A leucine on a helix of the target, a DUF305 domain-containing protein from Actinomycetota, lies at the heart of the site studied here. The starting design, an 86-residue minibinder of three helices, encloses it between the first two.

Target: MTAIIPHHRAAIQMAELDLERGESPDIRTHAENIIANQQHQIDQFTRWLDEWHGLTPEEAKEEAPREARREMAKMDRETEQMIEELRRVEEGEGFDKAFVVRMIPHHQGGIIEFLEPQSRAPHAELRVAAATGILNQEAEVVDFRTWLSAQEGED

Starting design: MSLYELRNEFQQLANKMLENGDDDDDIYRLIIVALEEIKQHSKDEIDEIERADGDDSFSKEEIKNLKKIIKLIEEFIEDLKEEISQ

Predicted structure:
Amino acid sequence: MTAIIPHHRAAIQMAELDLERGESPDIRTHAENIIANQQHQIDQFTRWLDEWHGLTPEEAKEEAPREARREMAKMDRETEQMIEELRRVEEGEGFDKAFVVRMIPHHQGGIIEFLEPQSRAPHAELRVAAATGILNQEAEVVDFRTWLSAQEGED
Amino acid sequence: MSLYELRNEFQQLANKMLENGDDDDDIYRLIIVALEEIKQHSKDEIDEIERADGDDSFSKEEIKNLKKIIKLIEEFIEDLKEEISQ
Repeated sequence: MTAIIPHHRAAIQMAELDLERGESPDIRTHAENIIANQQHQIDQFTRWLDEWHGLTPEEAKEEAPREARREMAKMDRETEQMIEELRRVEEGEGFDKAFVVRMIPHHQGGIIEFLEPQSRAPHAELRVAAATGILNQEAEVVDFRTWLSAQEGED
Repeated sequence: MSLYELRNEFQQLANKMLENGDDDDDIYRLIIVALEEIKQHSKDEIDEIERADGDDSFSKEEIKNLKKIIKLIEEFIEDLKEEISQ
């Protein structure tokens, strides 16, 4: 649960950049959905951390085992690099492609992060939210792939 | 069934089960159905990339991630089935 909040924050940042700089209506719709859905889950997980454990997201991150903290730090650095690369891309249809090629692996990482809690979390509400997140992100990846393939065929 | 239709039905059924306080086994069974569909879509995506002769670094990374997702799904489906078997 602790790694998914910063993962979702990063996805929202990239989606906000696409709303500003992208021009594809289809990708704009996905960016809007990412912002809404992943902010809802951030709020949900933040609330559950407080209610069930009395922790903020930052406190939960600090209390994670050393190996988990190390993996989260690696993921944060890779995510920061991805966002900085995206900030350097010019606005227009080229921005939409740059957003999509980065969002696909980012969503796949989120699916991987949700696979343990959907099975092993003690609270049924968290298991359902994790499975919902897996389904949302997989549906988006499939649509992003389809869109990307159509663009590549247009060379 | 599209993944969006699956997501919508999953949310509707799972939220009703949570509201009613239904048995965790029913929620586990519903999640297994969702995971089996995601596994199949992931396999189809690999097949699509391979049919398009996708051998660039992006396509290779995608296939690597999809294979990892499939492997983890198979492991967690076994875990879920064990929870039901109790």

That leucine is L135, and like every residue numbered above 100 it belongs to the target; all changes are made in the binder. Structures are computed, and each statement about binding rests on a prediction of the interface, not on measurement. Each variant is compared with the current lead, initially the starting design.

## Position 76

F76→E replaces a helix 3 phenylalanine that lies against target L115, E116, S119 and R120. The modelled interface improves, and this variant becomes the current lead. E76 forms a salt bridge with R127, which loses its pairing with binder D24, while binder Y28, I31 and L80 gain contacts with A124, V128 and R127, respectively. A carboxylate may suit this partly polar surface better than a ring does.

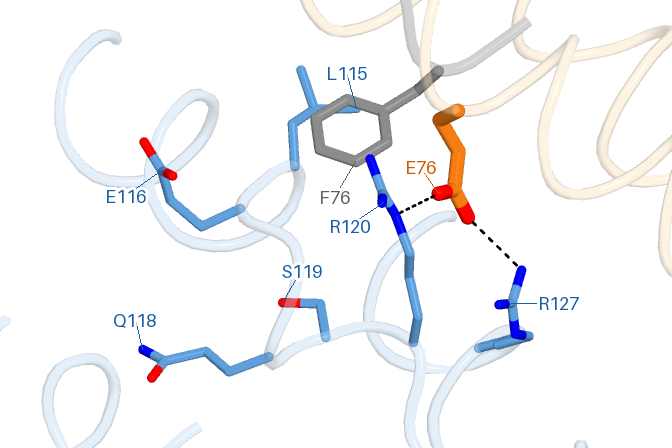
F76→E near target L115, E116, R120 and R127, with the old side chain gray, the new one orange and target residues blue. In every panel, a dashed line is a polar contact in that particular model; the text follows the consensus of the predictions, so the two can differ.

## Positions 14 and 45

A14→S alters a helix 1 contact with V128, and E45→Q neutralizes a helix 2 residue that touches V142 and pairs with R145. The predicted effect is negligible. S14 still meets V128, whereas Q45 only grazes its partners, suggesting that this salt bridge is dispensable.

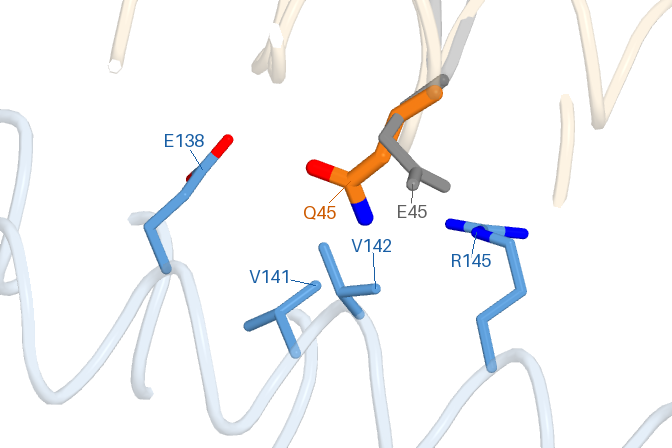
E45→Q beside target E138, V142 and R145.

## Positions 24 and 69

D24→V changes a residue that skims A124, and I69→Y enlarges one set against Q108, I111 and I112. This variant is expected to be a weaker binder. V24 has no stable contact and Y69 keeps the same neighbors, but the binder shifts and helix 1 loses contacts with L135, N136 and A139. The ring may be too bulky, although the two changes cannot be separated.

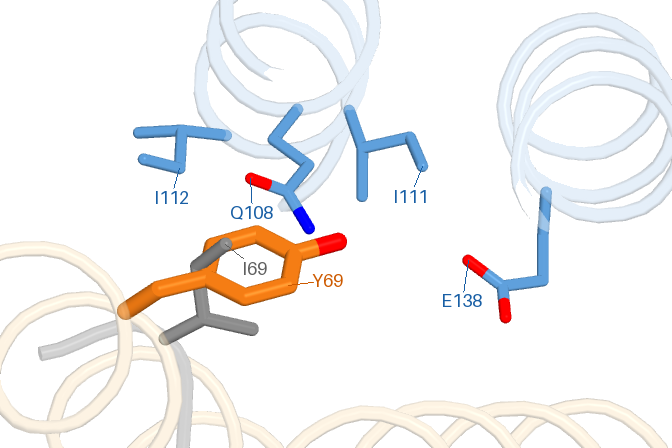
I69→Y near target Q108, I111 and I112, with the old binder superimposed on the new pose.

## Positions 10 and 72

F10→L shrinks a side chain resting on V128, A131 and L135, while L72→T shortens one on I112 and L115. The modelled interface deteriorates sharply. L10 exchanges V128 for T132, T72 retains only L115, and binder L18 and I31 also leave V128. Reduced hydrophobic packing at either position could be responsible.

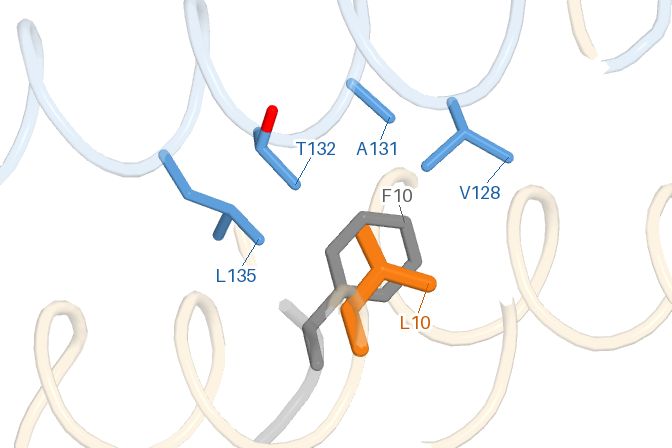
F10→L among target V128, A131, T132 and L135.

## Position 14

A14→Y puts a large ring where alanine meets V128. Predicted binding is essentially unchanged. Y14 maintains that contact, although binder L18 loses A124 and E125, so the added bulk seems to be accommodated without net benefit.

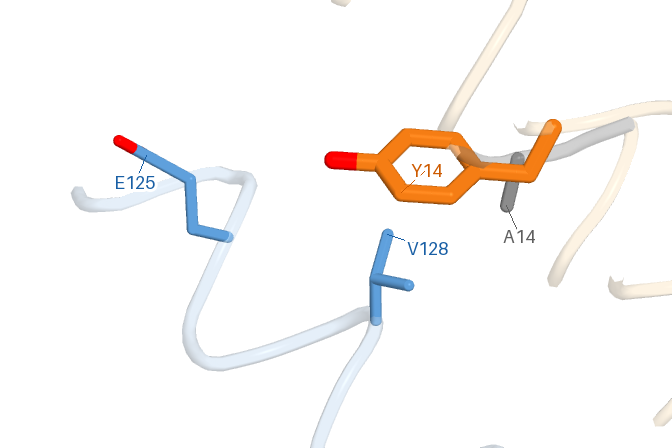
A14→Y beside target E125 and V128.

## Position 83

E83→A removes a helix 3 carboxylate that only brushes R127. The predicted effect is neutral. A83 makes no lasting contact, and the glutamate was probably too peripheral to matter.

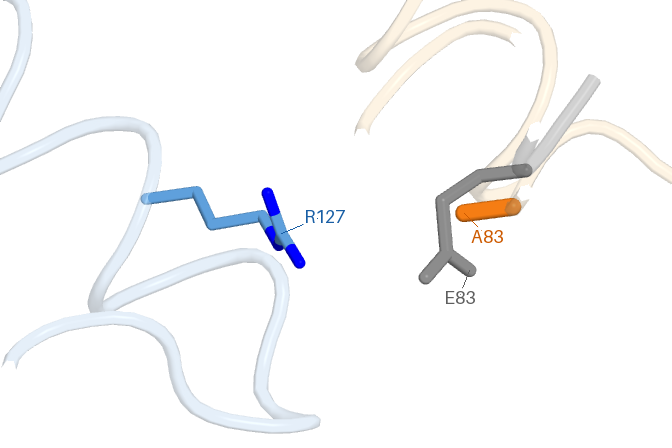
E83→A near target R127.

## Position 10

F10→R introduces a charge into the contact with V128, A131 and L135. This is predicted to impair binding severely. R10 touches T132 and L135 and hydrogen-bonds to N136, but the binder moves and its Y4 loses A139 and D143. The new hydrogen bond apparently cannot replace a ring on this nonpolar patch.

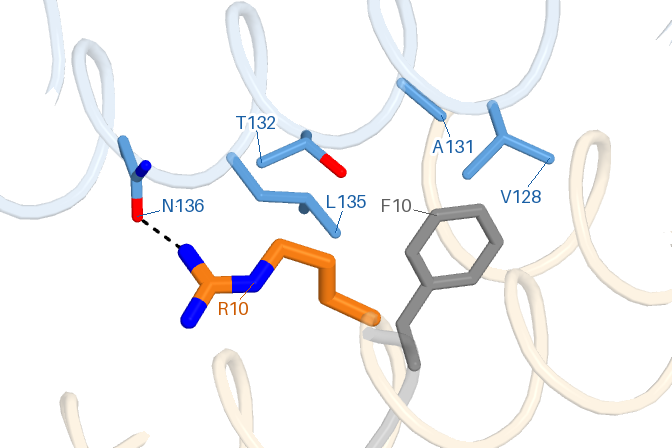
F10→R among target V128, A131, L135 and N136.

## Position 27

I27→N makes polar a helix 2 residue that lightly touches A124 and V128. A much weaker binder is expected. N27 has no persistent target contact, and helix 1 rearranges, with F10 and A14 leaving V128 as M17 reaches it. Since its direct contacts are so slight, isoleucine may serve mainly to hold the binder's helices in register.

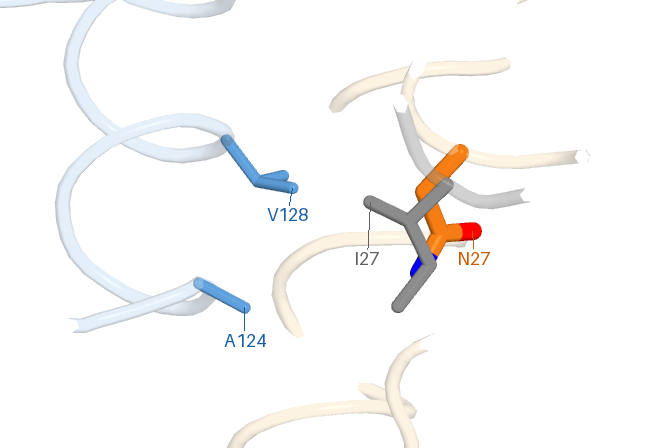
I27→N near target A124 and V128.

## Positions 4 and 7

Y4→E replaces a residue that touches A139 and hydrogen-bonds to D143; R7→I replaces one that lies on L135 and hydrogen-bonds to N136. The modelled interface is about as good as before. E4 disengages and I7 keeps only L135, so neither hydrogen bond appears essential.

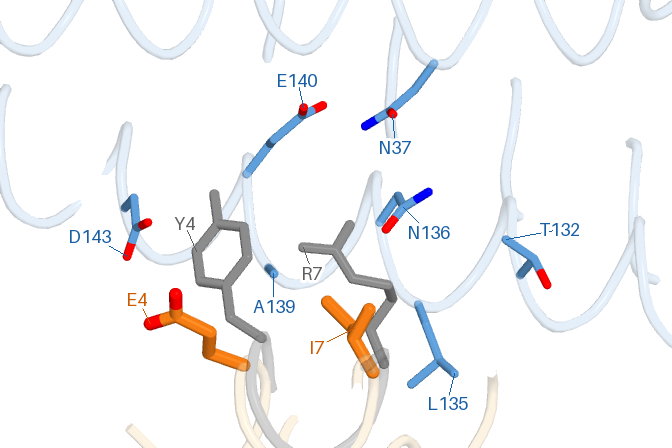
Y4→E and R7→I opposite target L135, N136, A139 and D143.

## Positions 38 and 45

I38→N alters a contact with I134 and L135, and E45→Q again removes the charge facing V142 and R145. Little difference in binding is predicted. N38 retains L135, while Q45 now hydrogen-bonds to E138 and R145, perhaps offsetting the lost packing on I134.

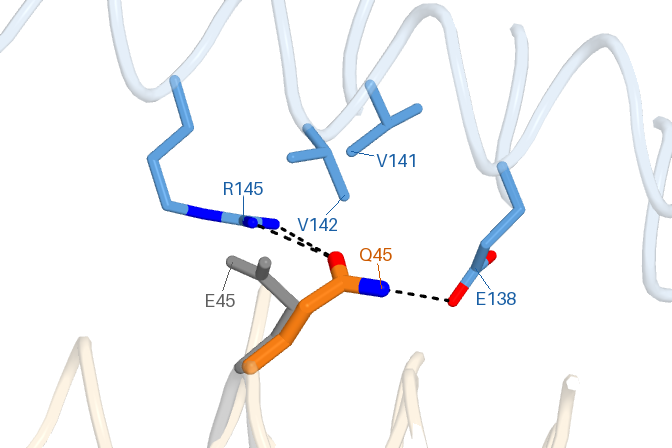
E45→Q with target E138, V142 and R145.

## Positions 7 and 76

R7→K shortens the basic residue on L135 and N136, and E76→F restores phenylalanine in place of the partner of R127. The predicted effect is negative. K7 reproduces the arginine's contacts, while F76 returns to its original neighbors and the gains made by binder Y28, I31 and L80 disappear. Because this reverses the first variant, position 76 is the likelier cause.

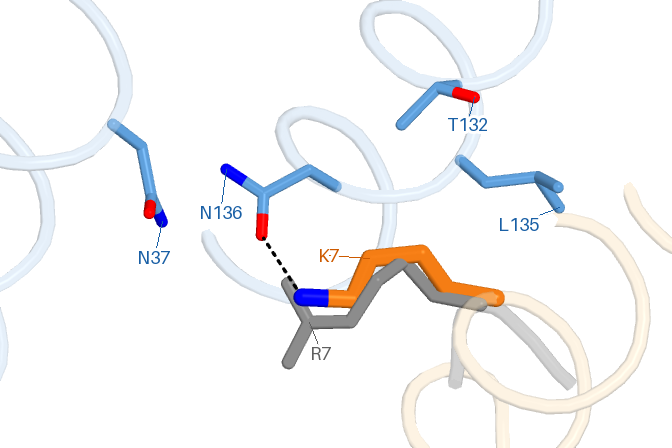
R7→K beside target L135 and N136.

## Positions 14 and 35

A14→H changes the contact with V128, and L35→A truncates a helix 2 residue at the fringe of L115 and I134. Together they are predicted to impair binding greatly. H14 scarcely reaches V128, A35 has no stable contact, and binder F10 loses V128. Serine and tyrosine were tolerated at 14, so lost internal support from L35 is plausible, though histidine may also contribute.

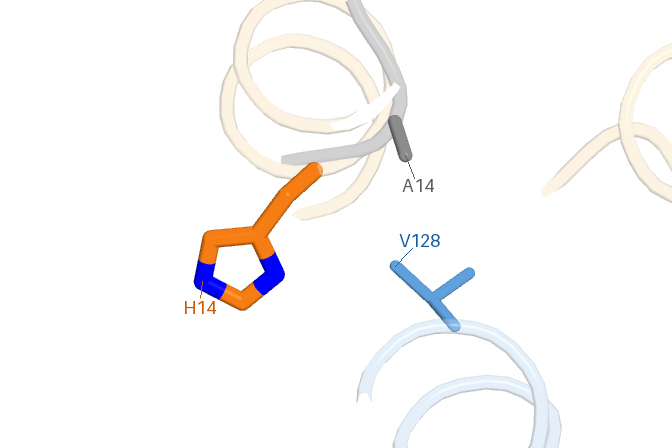
A14→H beside target V128.

## Position 72

L72→K places a charge where leucine covers I112 and L115. The variant is expected to bind about as well as the current lead. K72 gives up I112 but keeps L115 and pairs with E116, probably an even trade. This tolerance casts some suspicion on F10→L in the earlier pair, although lysine is longer than threonine.

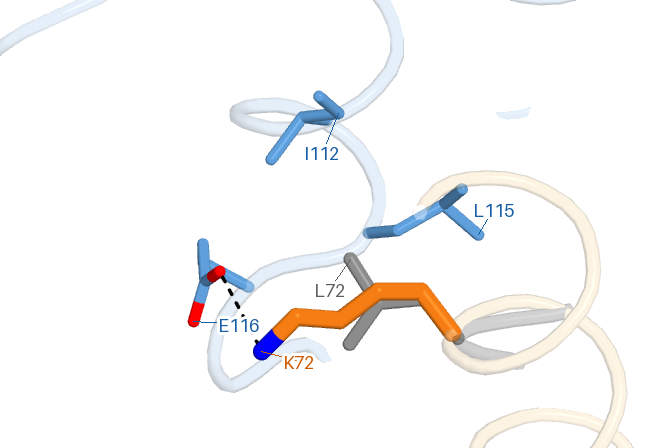
L72→K near target I112, L115 and E116.

## Position 80

L80→Y enlarges a helix 3 residue lying along R127. The modelled interface neither improves nor deteriorates appreciably. Y80 stays on R127, but the salt bridge from binder E76 is lost, suggesting that the bridge alone does not explain the benefit of F76→E.

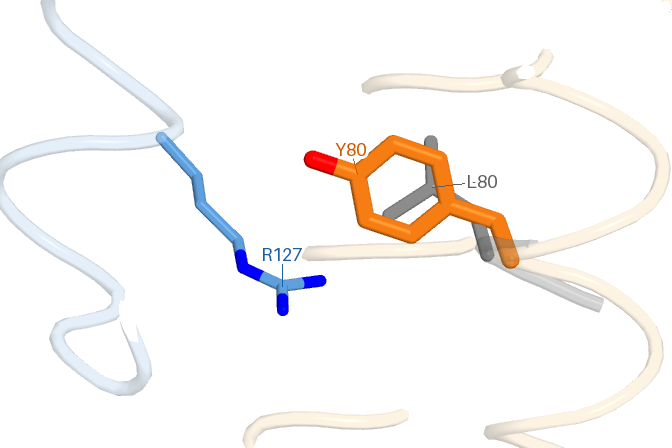
L80→Y against target R127.

## Position 7

R7→Y substitutes a ring for the arginine on L135 and N136. No clear effect on binding is predicted. Y7 touches both, plus T132, without the hydrogen bond, so covering L135 may be sufficient here. Binder F10 also loses V128, indicating that this contact alone need not be decisive.

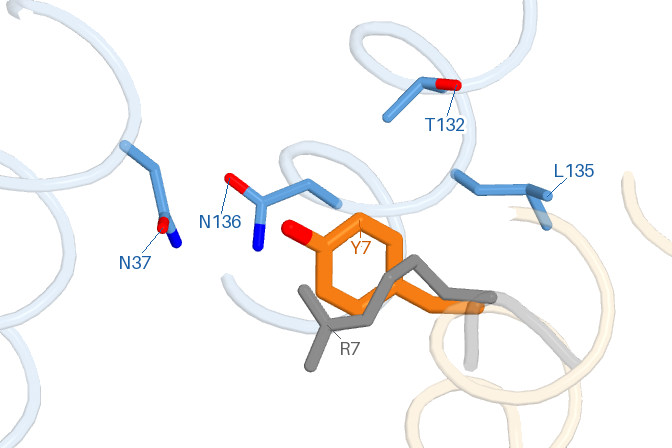
R7→Y near target T132, L135 and N136.

## Positions 3 and 65

L3→K changes a contact with E138 and A139, while N65→Q lengthens a residue hydrogen-bonded to Q108. A weaker binder is expected. K3 adds V142 but forms no salt bridge with E138, and Q65 touches Q108 without the hydrogen bond. Either the lost bond or the replacement of a nonpolar side chain could account for this.

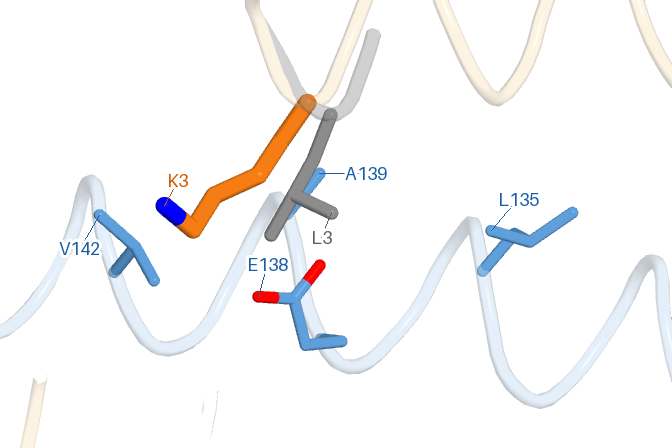
L3→K near target E138, A139 and V142.

## Positions 25 and 62

D25→A removes a helix 2 charge with no stable target contact, and E62→T shortens a helix 3 residue that touches I104 and pairs with R145. The predicted effect is positive, and the variant becomes the current lead. A25 remains out of contact, T62 only grazes I104, Q108 and R145, and binder E48 takes up a salt bridge with R145. Alanine may stabilize its helix, or the new pairing may be more favorable; the contacts do not settle which change matters.

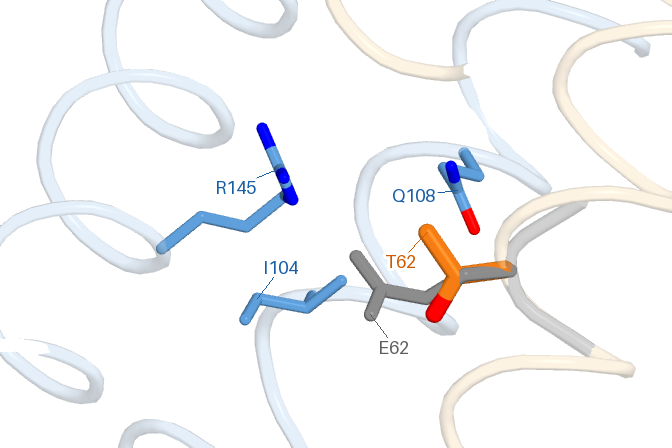
E62→T near target I104, Q108 and R145.

## What the target favors

The best design carries F76→E, D25→A and E62→T, and is expected to be a much stronger binder than the starting design.

Final design: MSLYELRNEFQQLANKMLENGDDDADIYRLIIVALEEIKQHSKDEIDEIERADGDDSFSKETIKNLKKIIKLIEEEIEDLKEEISQ

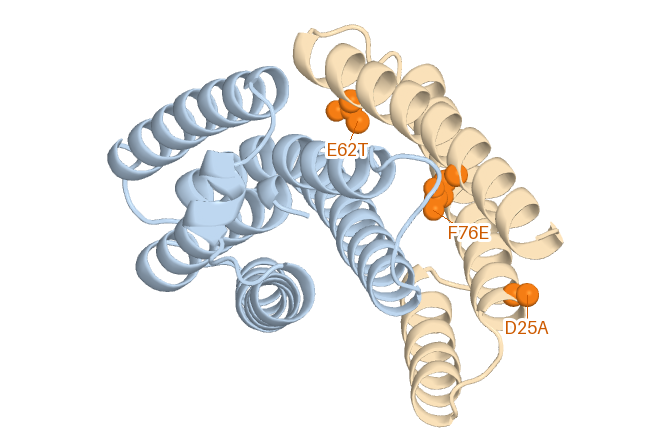
The final complex, with the target pale blue, the binder pale orange and side chains that differ from the start as orange spheres.

The predictions favor nonpolar coverage of target V128, A131 and L135, with phenylalanine at binder position 10 and I31 nearby. Isoleucine at 27, and possibly leucine at 35, appears to support this face despite little direct contact. Along helix 3, F58 covers V101, I104 and L148, I69 covers I111 and I112, and I73 meets L115, although of these only position 69 was varied.

At the polar margins, the models prefer glutamate to phenylalanine at 76, near target R127, and favor alanine at 25 together with threonine at 62, leaving binder E45 and E48 to pair with R145. Position 7 accepts varied side chains that reach L135, and 4, 45, 80 and 83 tolerate the substitutions tried.

The changes most clearly disfavored in prediction are arginine at 10 and asparagine at 27. Leucine at 10, tyrosine at 69, alanine at 35, lysine at 3 and glutamine at 65 also warrant caution, though each was tested only alongside another change.